# Shaping a minibinder against a bacterial HPr domain-containing protein

Target, an HPr domain-containing protein: MEIRQREMVIANRFGLHGRTSAILVETARKFEAEIKLVKDDMEADCKSILDVMSMACTKGTPVSIKASGPDAEEALAALAGLIAEGFGEQ

Starting binder, 89 residues: NDARAGMSRSERRRFRRRQARDDRAFHALLKEWRRQNDGSASSDAQFEEVLALMRAQGISEDTVRFMRRLWEVYKDRMSFVGLVDLYLN

Here is the predicted structure of the unmutated complex.
Amino acid sequence: MEIRQREMVIANRFGLHGRTSAILVETARKFEAEIKLVKDDMEADCKSILDVMSMACTKGTPVSIKASGPDAEEALAALAGLIAEGFGEQ
Amino acid sequence: NDARAGMSRSERRRFRRRQARDDRAFHALLKEWRRQNDGSASSDAQFEEVLALMRAQGISEDTVRFMRRLWEVYKDRMSFVGLVDLYLN
Repeated sequence: MEIRQREMVIANRFGLHGRTSAILVETARKFEAEIKLVKDDMEADCKSILDVMSMACTKGTPVSIKASGPDAEEALAALAGLIAEGFGEQ
Repeated sequence: NDARAGMSRSERRRFRRRQARDDRAFHALLKEWRRQNDGSASSDAQFEEVLALMRAQGISEDTVRFMRRLWEVYKDRMSFVGLVDLYLN
């Protein structure tokens, strides 16, 4: 099973807090793929809000999203879109 | 951090159902706890109280471990009430 990966930078002012982490997690849970948020060689399960929050991602944090599974490309595109839009948060 | 690697399709489905149930229970627990707690007690005591409540409500040890990791990351940055507010908002 091939891993799809995309590097990006957290763009929204307050980064991943409860509401934005919940949006990330809710989106990730729509997909069959295993999805990881990667920061500083640490990985968080994008389907676990506590795991995602423990990464303490702030504005400007370089991250990558890794996805593997039957819908990995769709999952990656959805999560990358959320991050690029800053979770609708300014 | 590969604890879920190698799971069958049915095991993944069961894990996801338990995860979703735990998340709902945990959210409701913290929301109610926050109404009754305003930061007057020590953060470490409040953290341990919430862990005990999680276990009393049957929230899995996997979720308890994630909560411990979350507090370890944030305890030098904010109070436990502050972390609860970060989670709820």

The site centres on a helical stretch of the target, where Ile49, Leu50 and Met53 offer a nonpolar surface beside Asp51 and Ser54. Around it lie the target's His17, Gly18 and Arg29, and the acidic Glu32, Glu34 and Asp45.

Every structure and outcome here is computed, not measured. Each variant is built from and compared with the best design so far, called the template. All replacements are in the binder.

## 1. Position 73

Problem: Val73 rests against target Ser54. What follows from changing valine 73 to arginine?

Solution: The modelled interface deteriorates sharply, and no reliable pose emerges. A long, charged side chain probably fits poorly here.

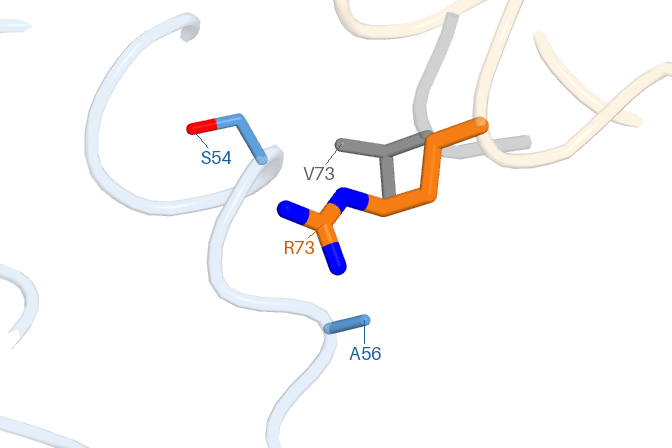
Valine 73 to arginine, overlaid on the template's pose, with the old side chain gray, the new orange, and target Ser54 and Ala56 blue. Each close-up shows one of several predicted models, with close polar atoms joined by dashes; a bond that most other predictions lack is treated as absent in the text.

## 2. Positions 87 and 89

Problem: Tyr87 covers target Ile49, Leu50 and Met53, while Asn89's backbone hydrogen-bonds to target His17. What about tyrosine 87 to serine with asparagine 89 to serine?

Solution: A large deterioration leaves the binder's placement uncertain. Losing the aromatic ring is a plausible cause, though neither replacement is tested alone.

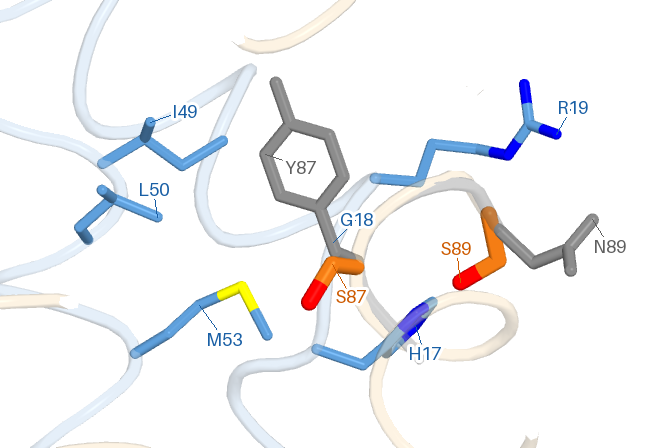
Serines at 87 and 89, overlaid on the template's pose near target His17, Ile49 and Met53.

## 3. Positions 70 and 86

Problem: Leu70 touches target Met53 and Ser54, and Leu86 meets target His17, Gly18 and Met53. How do leucine 70 to valine and leucine 86 to serine fare?

Solution: The modelled interface deteriorates greatly, with no dependable pose. Shortening both side chains may leave target Met53 poorly covered.

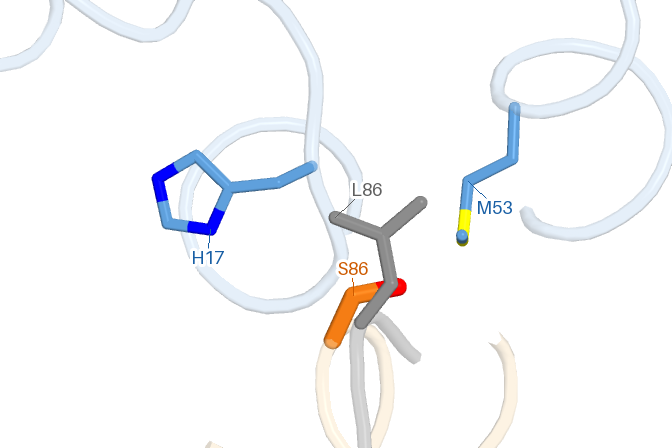
Leucine 86 to serine, overlaid on the template's pose beside target His17 and Met53.

## 4. Positions 69 and 87

Problem: Arg69 forms a salt bridge with target Asp51, and Tyr87 covers the nonpolar patch. What do arginine 69 to lysine and tyrosine 87 to asparagine do?

Solution: The deterioration is severe, and the pose is unresolved. Lysine keeps the charge, so suspicion falls on the small, polar asparagine.

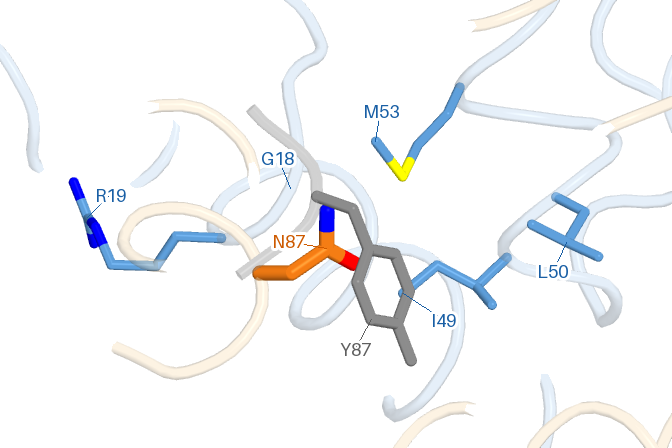
Tyrosine 87 to asparagine, with target Ile49, Leu50 and Met53.

## 5. Positions 19 and 89

Problem: Gln19 grazes target Arg29, Asp45, Lys47 and Ser48, and Asn89 bonds to target His17. What comes of glutamine 19 to tyrosine plus asparagine 89 to glutamine?

Solution: The modelled interface deteriorates steeply, so the starting design remains the template. Tyrosine may crowd its neighbours, but no trustworthy pose confirms this.

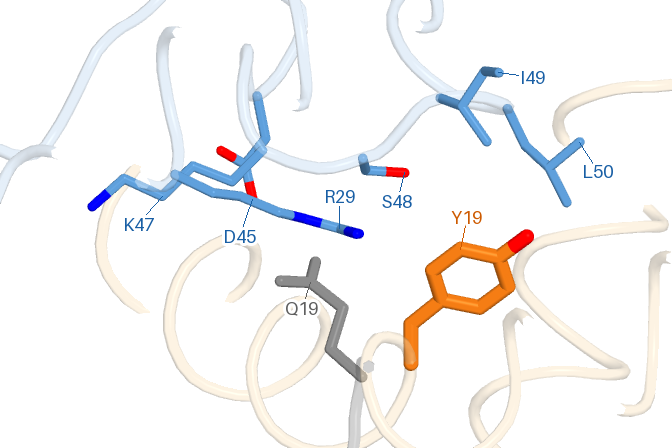
Glutamine 19 to tyrosine, overlaid on the template's pose among target Arg29, Asp45, Lys47 and Ser48.

## 6. Positions 4 and 86

Problem: Arg4, in a loop, pairs with target Asp45 but lies near target Lys36; Leu86 contacts target His17, Gly18 and Met53. What about arginine 4 to valine with leucine 86 to histidine?

Solution: The modelled interface improves greatly, making this the template. Val4 touches target Glu34, His86 keeps leucine's contacts, and Arg9 gains a salt bridge to target Glu32. Relieving repulsion from target Lys36 may help, but the replacements' contributions cannot be separated.

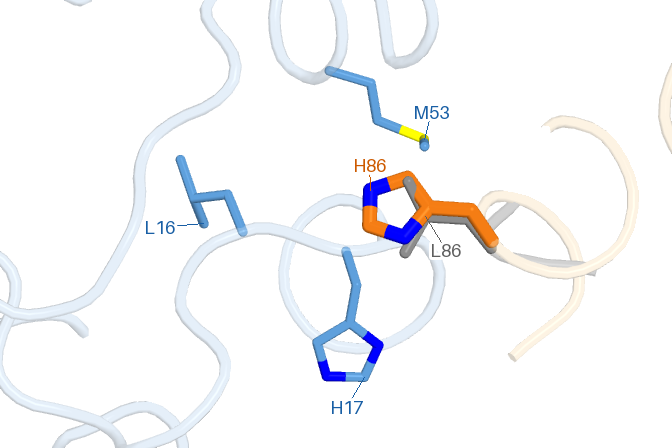
Leucine 86 to histidine, with target Leu16, His17 and Met53.

## 7. Positions 23 and 26

Problem: In helix 1, Asp23 pairs with target Arg29 and Phe26 leans on target Leu50. How do aspartate 23 to glutamate and phenylalanine 26 to leucine fare?

Solution: The improvement is large, and both carry forward. Glu23 hydrogen-bonds to the backbone of target Ile49, while Leu26, Met67 and Tyr87 all touch target Leu50. Longer reach at 23 and less bulk at 26 may together seat the binder better.

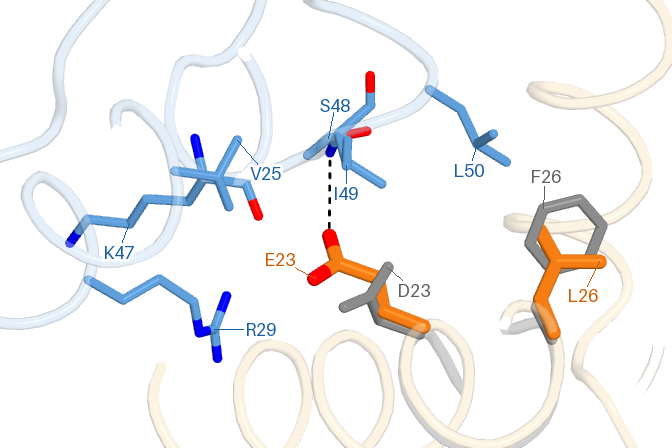
Aspartate 23 to glutamate and phenylalanine 26 to leucine, with target Arg29, Ile49 and Leu50.

## 8. Position 89

Problem: The terminal Asn89 bonds through its backbone to target His17. What does asparagine 89 to glutamate do?

Solution: The modelled interface deteriorates. Glu89 touches target His17 without the hydrogen bond, and Tyr87 leaves target Leu50. The added charge may shift the chain's end.

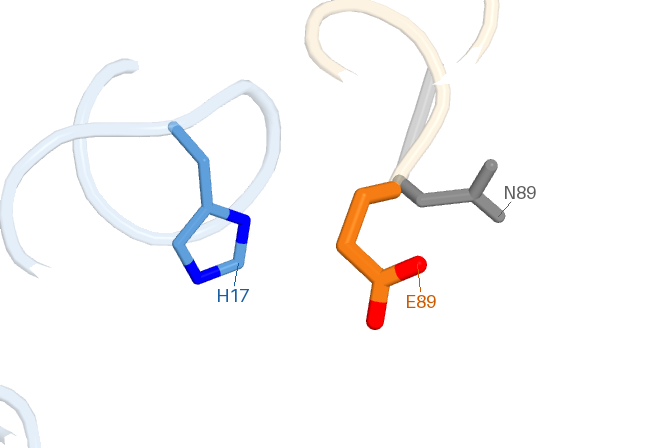
Asparagine 89 to glutamate, beside target His17.

## 9. Position 86

Problem: His86 lies against target His17 and Met53, sharing a backbone hydrogen bond with target Gly18. What about histidine 86 to phenylalanine?

Solution: The modelled interface holds steady, and the template keeps histidine. Phenylalanine makes the same contacts, suggesting that histidine's polar atoms are dispensable.

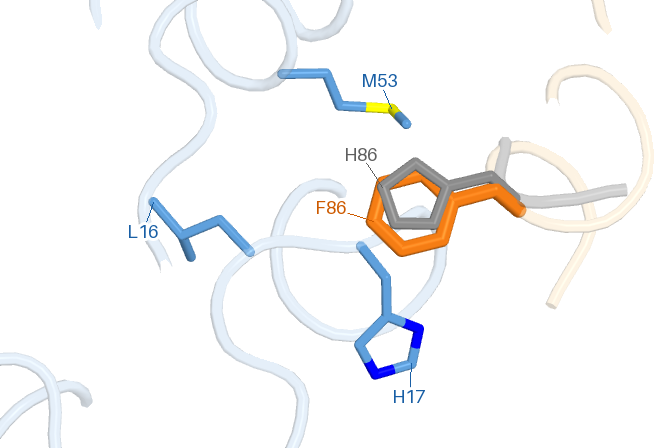
Histidine 86 to phenylalanine, with target Leu16, His17 and Met53.

## 10. Position 87

Problem: Tyr87, in helix 4, spans target Ile49, Leu50 and Met53. What does tyrosine 87 to asparagine do alone?

Solution: The modelled interface deteriorates drastically, leaving no credible pose. This isolates position 87 and suggests that the nonpolar patch needs a large side chain over it, consistent with variants 2 and 4.

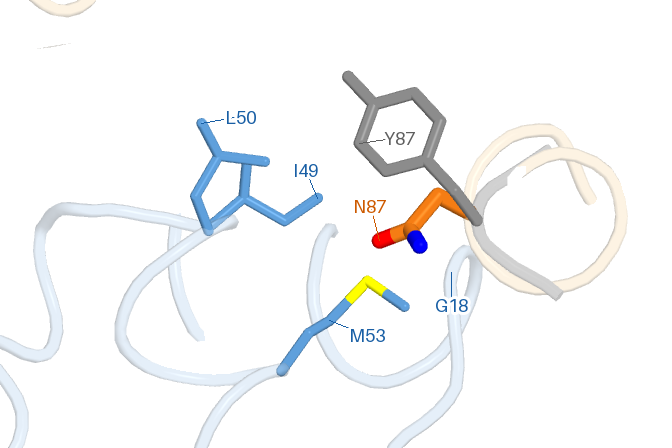
Tyrosine 87 to asparagine, overlaid on the template's pose near target Ile49, Leu50 and Met53.

## 11. Position 66

Problem: Phe66, in helix 3, presses against target Leu50 and Asp51. What follows from phenylalanine 66 to arginine?

Solution: The modelled interface improves, giving a new template. Arg66 forms salt bridges with target Asp45 and Asp51 while touching target Ser48 and Leu50. Gln19 and Glu23 gain hydrogen bonds to target Asp45 and Ser48, respectively. Arginine probably suits this boundary because its stem covers nonpolar surface while its tip pairs with acids.

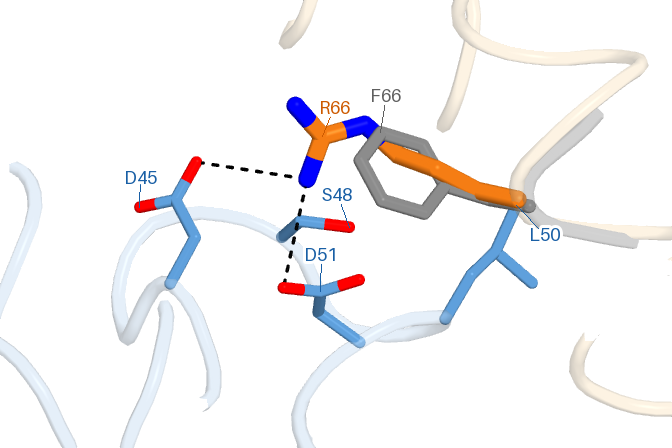
Phenylalanine 66 to arginine, with target Asp45, Ser48, Leu50 and Asp51.

## 12. Positions 26 and 66

Problem: Leu26 touches target Leu50, and Arg66 bridges target Asp45 and Asp51. What about leucine 26 to serine with arginine 66 to phenylalanine?

Solution: With this pair, the modelled interface deteriorates. Ser26 makes no lasting contact, and Phe66 touches target Leu50 and Asp51 without salt bridges. Reversing the previous gain could explain the result, so serine's share is unclear.

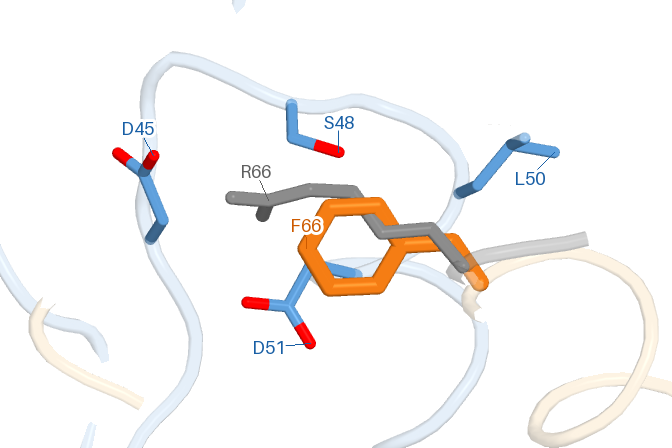
Arginine 66 to phenylalanine, with target Asp45, Leu50 and Asp51.

## 13. Position 13

Problem: Arg13 forms a salt bridge with target Glu32. How does arginine 13 to histidine fare?

Solution: The modelled interface is essentially unchanged, and the template stands. His13 touches and hydrogen-bonds to the same glutamate, perhaps an adequate substitute.

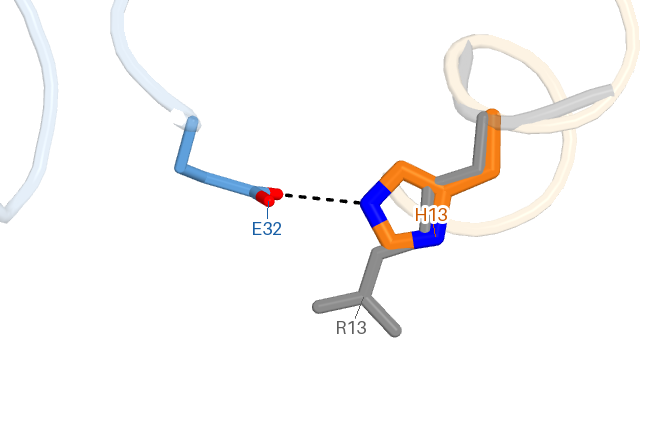
Arginine 13 to histidine, beside target Glu32.

## 14. Positions 23 and 69

Problem: Glu23 engages target Arg29, Ser48 and Ile49, and Arg69 pairs with target Asp51. What do glutamate 23 to aspartate and arginine 69 to lysine do?

Solution: The modelled interface stays level, and neither is kept. Both salt bridges survive; Asp23 loses glutamate's hydrogen bonds but touches target Ile49, and Lys69 reaches target Ser54. Gains may offset losses.

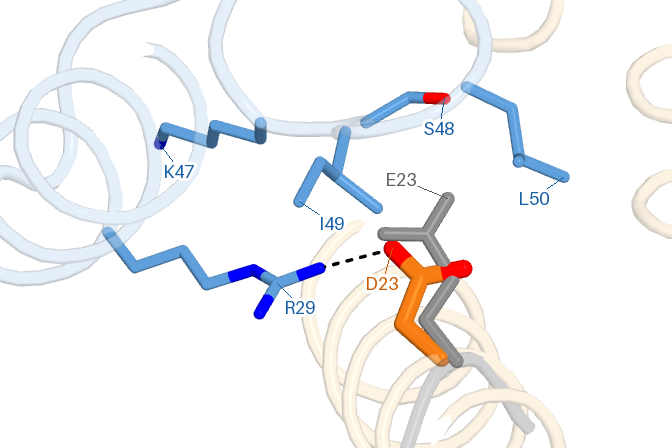
Glutamate 23 to aspartate, with target Arg29, Ser48 and Ile49.

## 15. Positions 9 and 13

Problem: Arg9 and Arg13 both pair with target Glu32. What comes of arginine 9 to isoleucine plus arginine 13 to proline?

Solution: Little changes overall, so the template stays. Neither new residue keeps a consistent target contact, suggesting that these salt bridges contribute little. Even proline, which usually disrupts helices, appears tolerated.

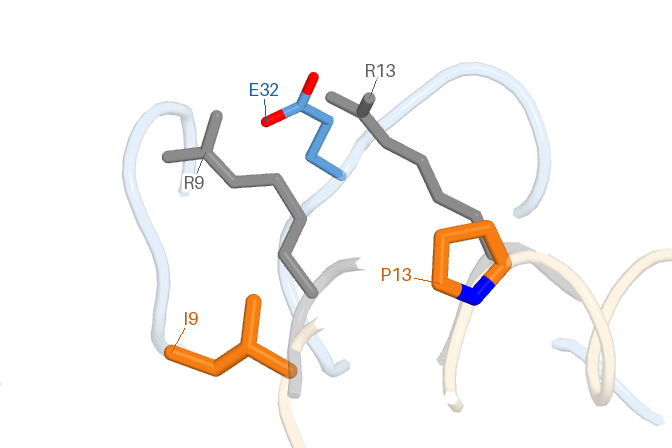
Arginine 9 to isoleucine and arginine 13 to proline, near target Glu32.

## 16. Positions 9 and 20

Problem: Arg9 pairs with target Glu32, and Ala20 just brushes target Arg29. What about arginine 9 to tyrosine with alanine 20 to glycine?

Solution: The modelled interface fares about the same, and neither is adopted. Both new residues only skim the target. Target Arg29 trades its salt bridge with binder Glu23 for hydrogen bonds to binder Arg16 and Gln19, possibly an even exchange.

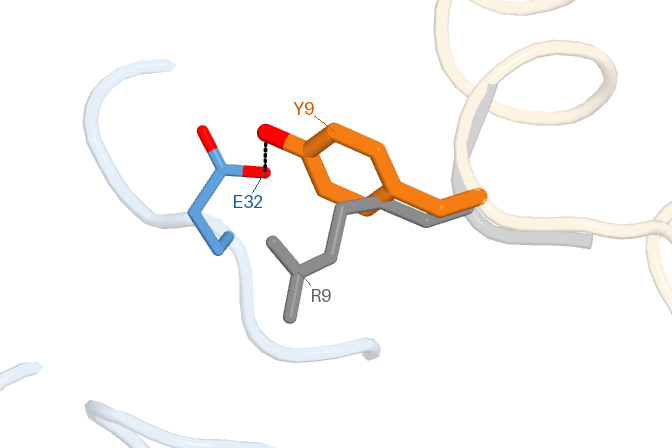
Arginine 9 to tyrosine, near target Glu32.

## What the predictions favor

The best design overall is variant 11, carrying Val4, Glu23, Leu26, Arg66 and His86, with a modelled interface greatly improved over the start.

Its sequence: NDAVAGMSRSERRRFRRRQARDERALHALLKEWRRQNDGSASSDAQFEEVLALMRAQGISEDTVRRMRRLWEVYKDRMSFVGLVDHYLN

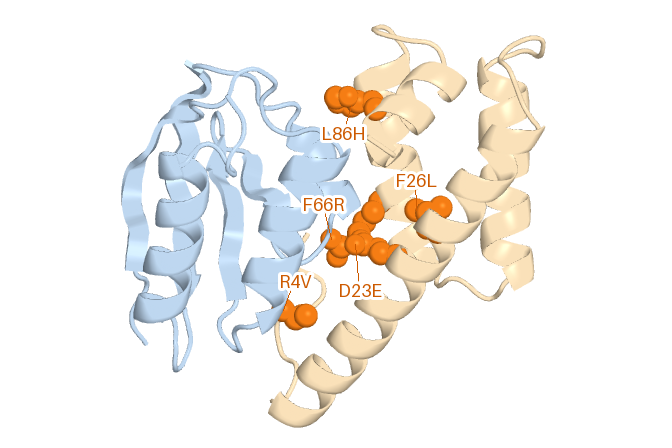
The final complex, with the target pale blue, the binder pale orange, and side chains differing from the start as orange spheres.

The predictions favor generous nonpolar cover over target Ile49, Leu50 and Met53. Binder Tyr87 is the best-supported contributor, joined by Leu26, Met67 and Leu70, and by either histidine or phenylalanine at 86.

Around that core, they favor complementary charges: arginine at 66 for target Asp45 and Asp51, a positive residue at 69, and an acid at 23 near target Arg29. Binder positions 9 and 13 appear permissive.

They disfavor a small polar residue at 87, arginine in place of the compact Val73, and glutamate at 89. Shrinking positions 70 and 86 together also fares poorly, as does combining tyrosine at 19 with glutamine at 89.